Target, a bacterial FAS1 domain-containing protein: MSLLTSTSAYSGGHMGDKDHTMPSKDVVETAISAGNFETLAAALSAAGLVETLKSEGPFTVFAPTDEAFAMLPAGTVEMLLMPANKQKLIDILTYHVVAGDVKAADVIKLSSAETLNGQTVSIKILDGKVFINNATVTATDIESTNGIIHVIDTVLIPE

Starting design, an 85-residue minibinder: DNEEDLEELLEMLREYDEENYEEAKEILRELYKLVEEVEDEEDAERLVKEYMREEFKKRGLSESMFYIAFVFFRNFLRRIFRRRQ

Predicted structure:
Amino acid sequence: MSLLTSTSAYSGGHMGDKDHTMPSKDVVETAISAGNFETLAAALSAAGLVETLKSEGPFTVFAPTDEAFAMLPAGTVEMLLMPANKQKLIDILTYHVVAGDVKAADVIKLSSAETLNGQTVSIKILDGKVFINNATVTATDIESTNGIIHVIDTVLIPE
Amino acid sequence: DNEEDLEELLEMLREYDEENYEEAKEILRELYKLVEEVEDEEDAERLVKEYMREEFKKRGLSESMFYIAFVFFRNFLRRIFRRRQ
């Protein structure tokens, strides 16, 4: 009865897959272990934000995939990673972070959220999909020890 | 050409972390040789990531340096494969 929504049909028959018991990784480690956030990891490193995001939080991170970064004009990522652009990179990356533990169920009740950048993102639901500005949320509620990750398909660019 | 792109990449890496540049350069030049033998782009990216991670770890280079160097080299690698077509 309790298995009507069971993970056994979805995950190969075990309730105890590698991350099911409880988070053991912070938001940074969680994103890195997923394997499709290498550009985000490089950007956080170049911006000097890794230790900030390893702190107690809680943080809600709208994490763009490597594919999302690849949609930026050629050479943009490389330029942003250079030390001369560190502040601009910080501004962009902190635009992806909201203070607090904001689950998908809470995100869909909001029309906007203030980011650590100080600027707001807009939140819209259209045809059952959640949009943060022009980015589509493709996965939600990835839990970590100090926050939550929502995966997005587009890099959020502040004004 | 590929050699000019590699030199440009190495110069960007020097600007990022001059102190560790010489060891990183050695690794990236070896990777350039290795990827010339690989025909599939996804196989090449996997080889680069695995080789670079292991070499950076062995030499005590930071995870920060690894992520930066990997992204620079992966973008260079994509240009190599685009030129092969």

The site is mostly helical. It offers a patch of small side chains (target Ala41, Ala42, Ser45 and Ala46), a hydrophobic stretch running into a loop (target Leu81, Met82 and Pro83), and acidic groups (target Glu38, Asp66 and Glu78). The binder meets it mainly with helix 4, from Tyr67 to Asn75, while helix 1 reaches the loop and Lys49 of helix 3 pairs with target Glu38. Residues belong to the binder unless marked as the target's. All structures and binding outcomes here are computational estimates, and none has been measured.

The first trial changes Phe72 to Leu, on helix 4, and is predicted to strengthen binding. The phenyl ring lies against target Glu78 and Leu81, whereas leucine keeps only the latter contact. Arg74 loses its salt bridge to target Asp66, but Met12 now reaches target Leu81, and Tyr16 hydrogen-bonds to that residue's backbone. A smaller hydrophobic group may let helix 1 settle closer. This variant becomes the baseline, the design on which further substitutions are made and judged.

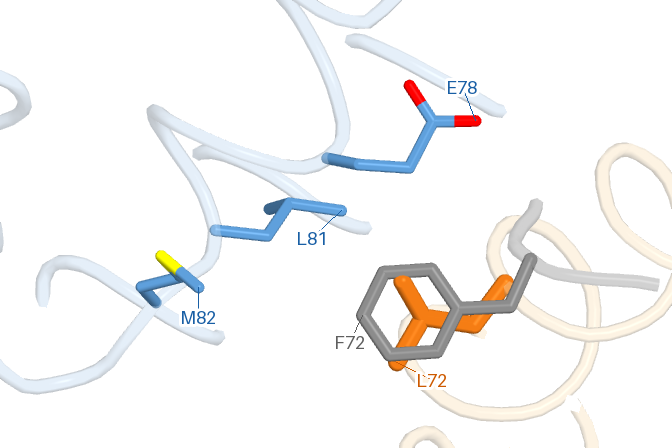
Phe72 to Leu, with the old side chain in gray, the new one in orange, and target Glu78, Leu81 and Met82 in blue. In every panel, a dashed line is a polar contact in that particular model; the text goes by what most predictions agree on, which may be fewer bonds.

Ser64 to Ala, also on helix 4, comes out behind in the prediction. The serine hydroxyl hydrogen-bonds to target Ser45, which alanine only grazes, and Met12 slips off target Leu81. The missing polar contact is the likely cost, and serine stays.

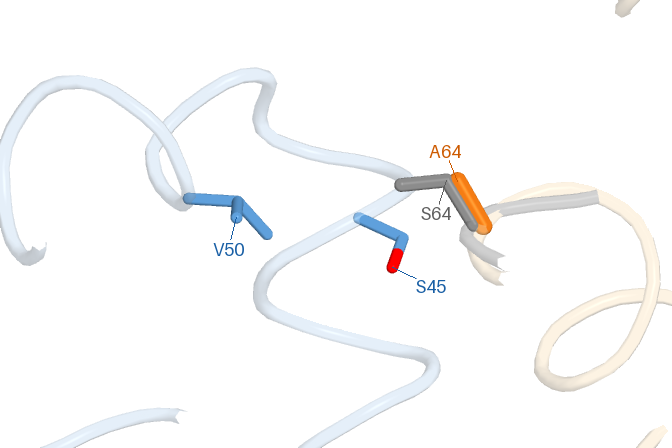
Ser64 to Ala, beside target Ser45 and Val50.

On helix 1, Met12 to Leu is predicted to be neutral. Leucine covers target Leu81 and Met82 as methionine does, and adds target Pro83. Other contacts appear too, including the bridge from Arg74 to target Asp66, so extra contacts need not mean a better design. The baseline keeps methionine.

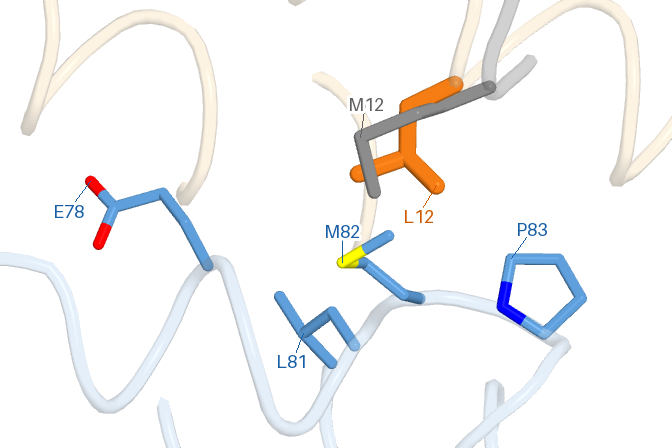
Met12 to Leu, with target Glu78, Leu81, Met82 and Pro83.

With Arg74 to Phe, predicted affinity decreases sharply. In the baseline, this helix 4 arginine forms a salt bridge with target Glu38 and a hydrogen bond with target Thr39. A phenyl ring can supply neither, which probably explains the loss. The variant cannot be placed reliably on the target, so its contacts are unknown.

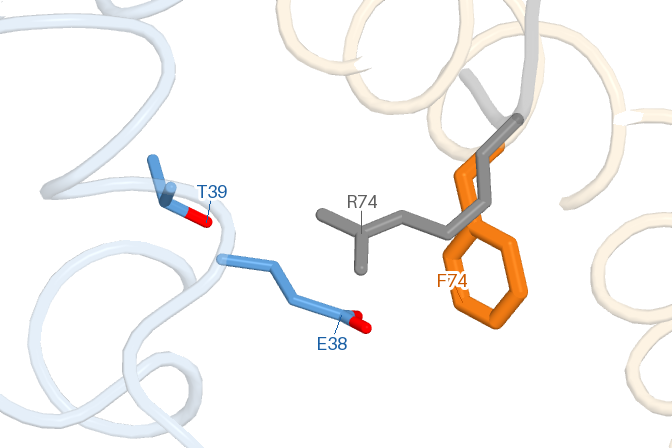
Arg74 to Phe, with target Glu38 and Thr39.

Ile68 to Val is predicted to bind better. Isoleucine spreads across target Ala42, Ser45 and Ala46, while valine, one carbon smaller, rests on target Ala42 alone. Arg74 regains target Asp66, Val71 meets target Glu38, and Met12 shifts from target Leu81 to Glu78, although Tyr16 gives up its backbone hydrogen bond and its contact with target Pro83. Less bulk may seat helix 4 more comfortably. Val68 joins the baseline.

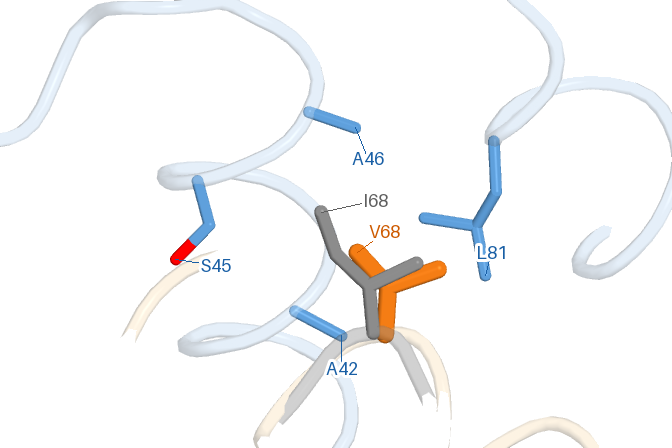
Ile68 to Val, facing target Ala42, Ser45, Ala46 and Leu81.

Asn75 to Gln, further along helix 4, is predicted to be strongly deleterious. Both amides touch target Glu78, but only asparagine hydrogen-bonds to it, suggesting that the extra methylene puts the donor out of position. The variant also brings binder Glu45 near the like charge of target Glu38.

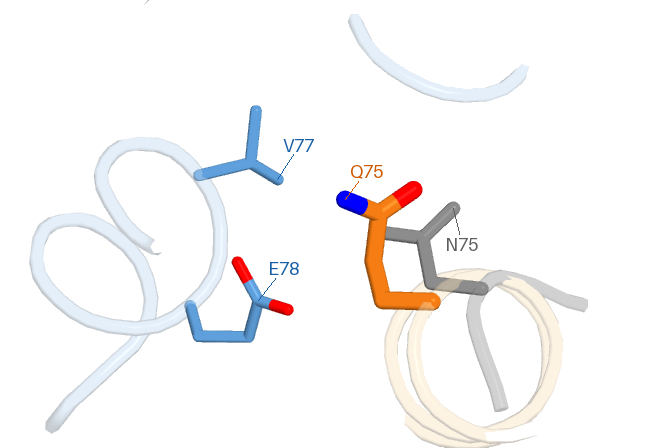
Asn75 to Gln, next to target Val77 and Glu78.

Met12 to Tyr comes out far behind in the prediction. Methionine lies across target Glu78 and Met82, and tyrosine retains only the second. Since leucine is tolerated in an earlier baseline, this position seems to accommodate an aliphatic chain more readily than a large, rigid ring.

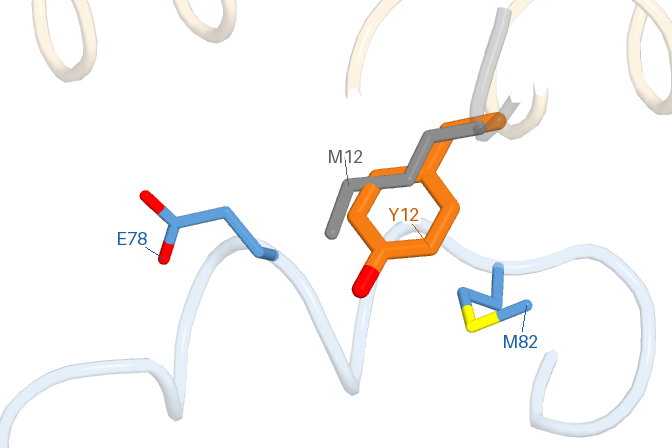
Met12 to Tyr, with target Glu78 and Met82.

Changing Glu15 to Trp, a turn further along helix 1, is predicted to weaken binding greatly. Glutamate rests against target Met82 and Pro83, a reminder that charged side chains can pack through their carbons. Tryptophan holds only the proline, and Val71 loses target Glu38. The indole may be too bulky to fit along the loop.

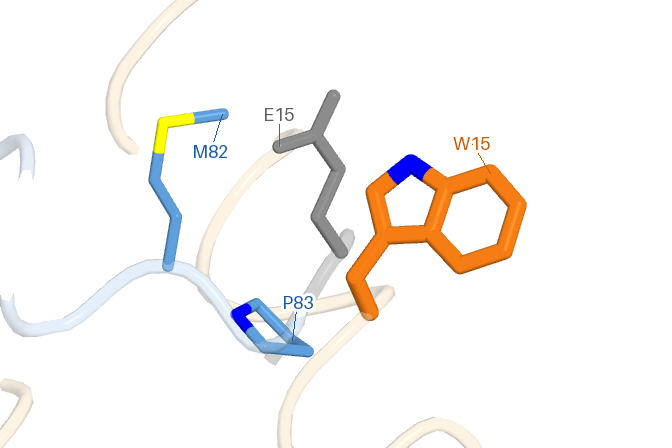
Glu15 to Trp, beside target Met82 and Pro83.

Val68 to Gly is predicted to bind much worse. Glycine scarcely reaches target Ala42, Tyr16 leaves target Ala46, and Val71 moves from target Glu38 to Leu81. Trimming this position evidently has a limit: glycine probably leaves a gap, and its flexibility may also destabilize the helix.

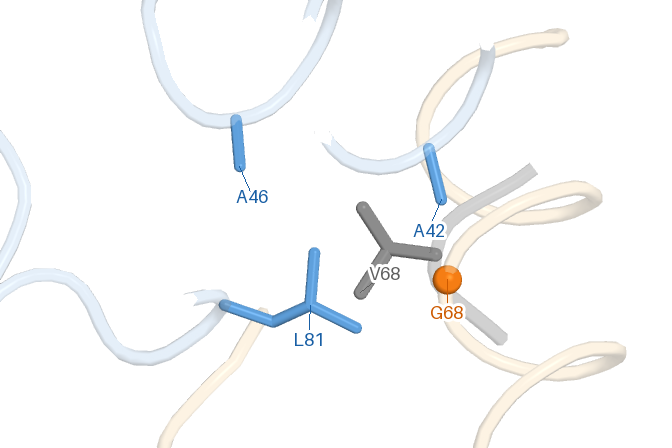
Val68 to Gly, with target Ala42, Ala46 and Leu81.

The next trial combines Val68 to Trp, Phe70 to Asp and Arg79 to Tyr, all on helix 4, and predicted affinity decreases steeply. No dependable bound arrangement emerges, leaving only the old contacts to reason from. Tryptophan could crowd target Ala42, and aspartate puts a negative charge where Phe70 leans on target Glu38. Arg79 only brushes target Glu78. The three effects cannot be separated, and the baseline stands.

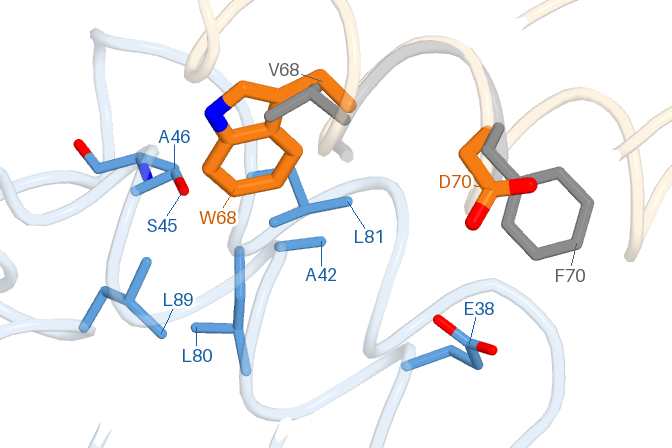
Val68 to Trp and Phe70 to Asp, laid onto the earlier design's pose, with target Glu38, Ala42, Ser45, Ala46, Leu80, Leu81 and Leu89.

Asn75 to Gly is predicted to weaken binding severely. Both the hydrogen bond and the packing against target Glu78 disappear. Met12 also loses that residue, and Phe70 and Val71 leave target Glu38. New contacts, including a hydrogen bond from Ser64 to target Ser45, do not compensate. Together with the glutamine result, this suggests that position 75 needs a donor with just the reach of asparagine.

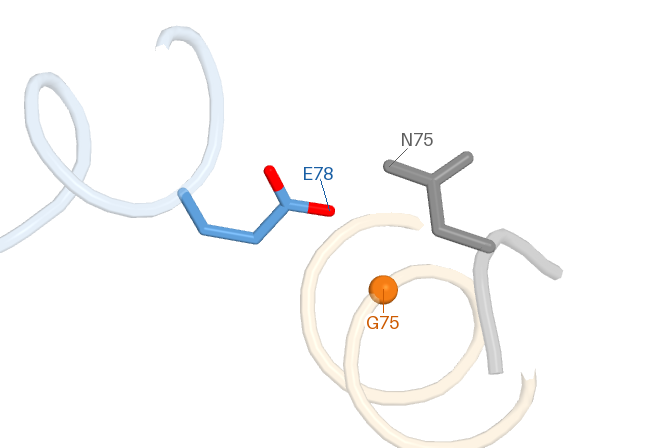
Asn75 to Gly, opposite target Glu78.

Arg74 to Ser falls far behind in the prediction. Arginine here hydrogen-bonds to target Thr39 and pairs with target Asp66, whereas serine makes no lasting contact. Neither a ring nor a small polar group replaces it, so length and positive charge probably both matter.

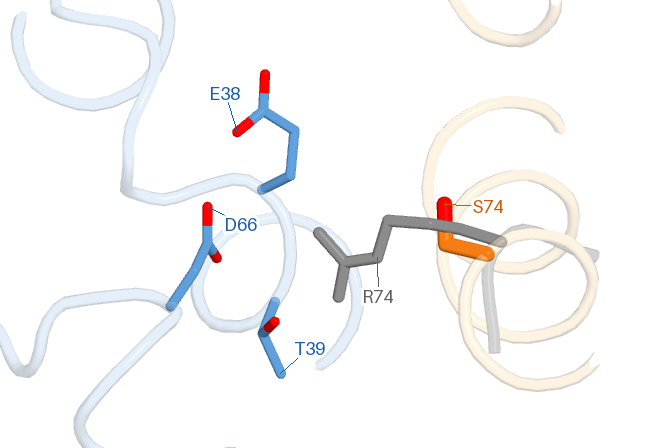
Arg74 to Ser, with target Glu38, Thr39 and Asp66.

Tyr67 to His, on helix 4, is predicted to be beneficial. Both rings sit against target Ile32, Ala41 and Ala42, and no contact changes elsewhere, so the contacts do not explain the gain. His67 is carried forward.

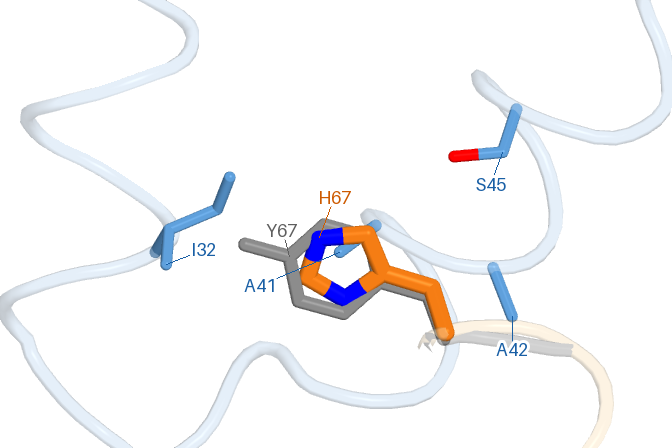
Tyr67 to His, among target Ile32, Ala41, Ala42 and Ser45.

Made together, Ser64 to Asp, His67 to Tyr and Leu72 to Met are predicted to weaken binding. Aspartate packs against and hydrogen-bonds to target Ser45, which serine only skims in this baseline. Position 72 trades target Glu78, leucine's current partner, for target Met82, and position 67 keeps its neighbors. Undoing the histidine substitution plausibly contributes, but the share of each change is unknown. None is kept.

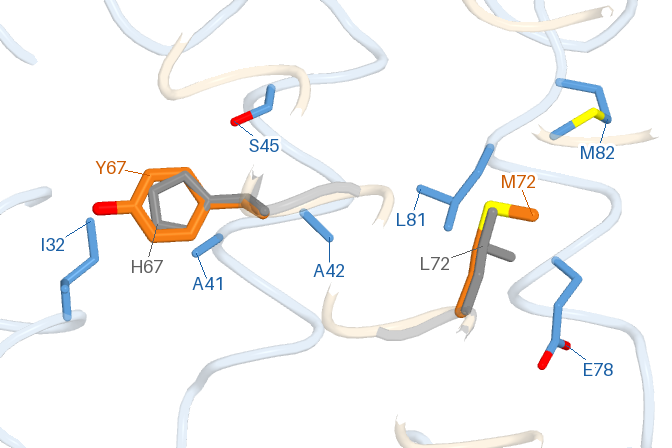
His67 to Tyr and Leu72 to Met, with target Ile32, Ala41, Ala42, Ser45, Glu78, Leu81 and Met82.

A variant carrying Met12 to Tyr, Leu72 to Ala and Asn75 to Asp is predicted to bind far worse. All three original residues touch target Glu78. Tyrosine keeps methionine's contacts and adds a hydrogen bond to that glutamate's backbone, but alanine loses touch with the target, and aspartate replaces a hydrogen-bond donor with a like charge. Val68 also loses target Ala42. Repulsion and lost packing are reasonable suspects, though neither is isolated.

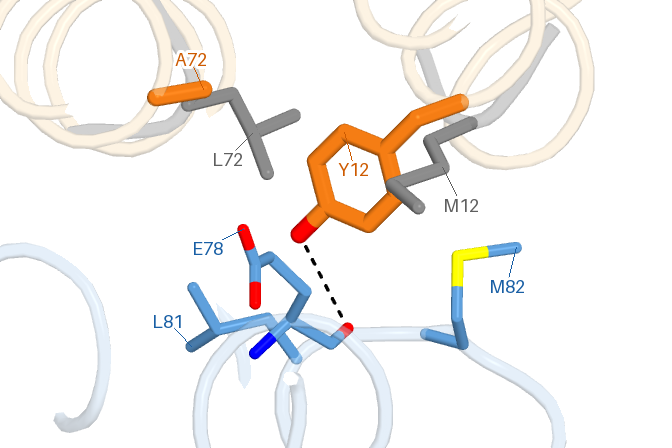
Met12 to Tyr and Leu72 to Ala, near target Glu78, Leu81 and Met82.

With Asp1 to Ser, Glu11 to Arg and Ser64 to Asp, predicted affinity increases. Position 1, at the chain's start, and position 11, on helix 1, make no persistent target contact before or after. Asp64 again turns a glancing touch on target Ser45 into packing and a hydrogen bond. That is the visible change, but the other two make the binder less negative, which could suit an acidic site. The credit belongs to the set, and all three are kept.

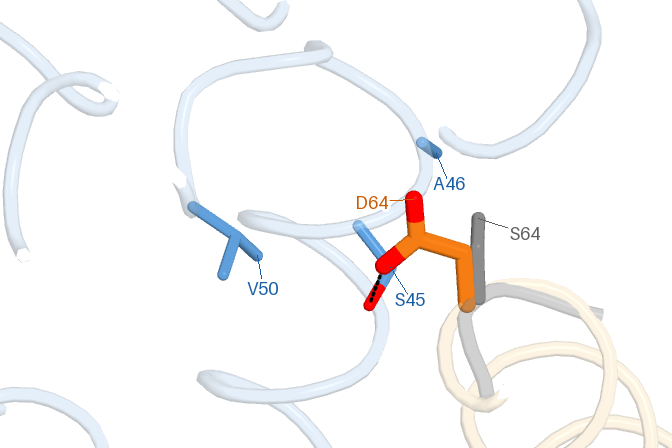
Ser64 to Asp, with target Ser45, Ala46 and Val50.

The best design overall carries Asp1 to Ser, Glu11 to Arg, Ser64 to Asp, Tyr67 to His, Ile68 to Val and Phe72 to Leu. It is predicted to bind far better than the start, and its interface is modelled with confidence.

Final design: SNEEDLEELLRMLREYDEENYEEAKEILRELYKLVEEVEDEEDAERLVKEYMREEFKKRGLSEDMFHVAFVLFRNFLRRIFRRRQ

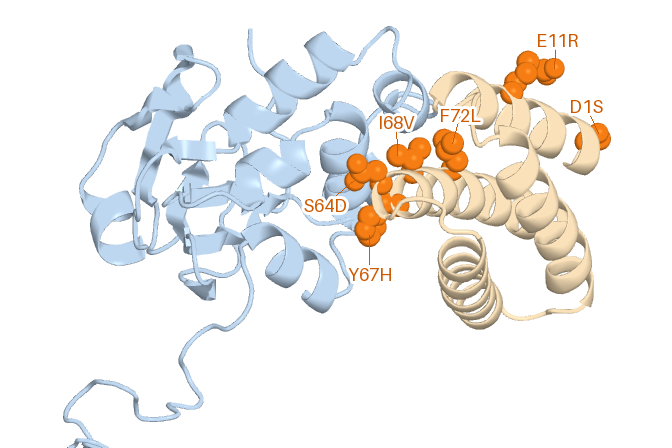
The final complex, with the target in pale blue, the binder in pale orange, and side chains that differ from the start as orange spheres.

Against this target, the predictions favor a helix that combines precise polar contacts with modestly sized packing groups. The clearest anchors are Arg74, long and positive, reaching target Thr39 and Asp66, and Asn75, a short amide donating to target Glu78. Over the target's alanine patch they prefer histidine at 67 and valine at 68, and at 72 they prefer leucine to phenylalanine. Position 64 appears to suit a hydrogen-bond partner for target Ser45. Lys49, Phe70 and Val71 surround target Glu38, though none is tested alone.

On helix 1, the predictions favor methionine or leucine at 12 and glutamate over tryptophan at 15, both against target Met82, with Tyr16 resting on target Ala46. They argue against large rings at 12 and 15, glycine at 68 or 75, a longer amide at 75, and giving up Arg74. Less certainly, because the evidence comes from combined substitutions, they also disfavor great bulk at 68 and acidic side chains facing target Glu38 or Glu78.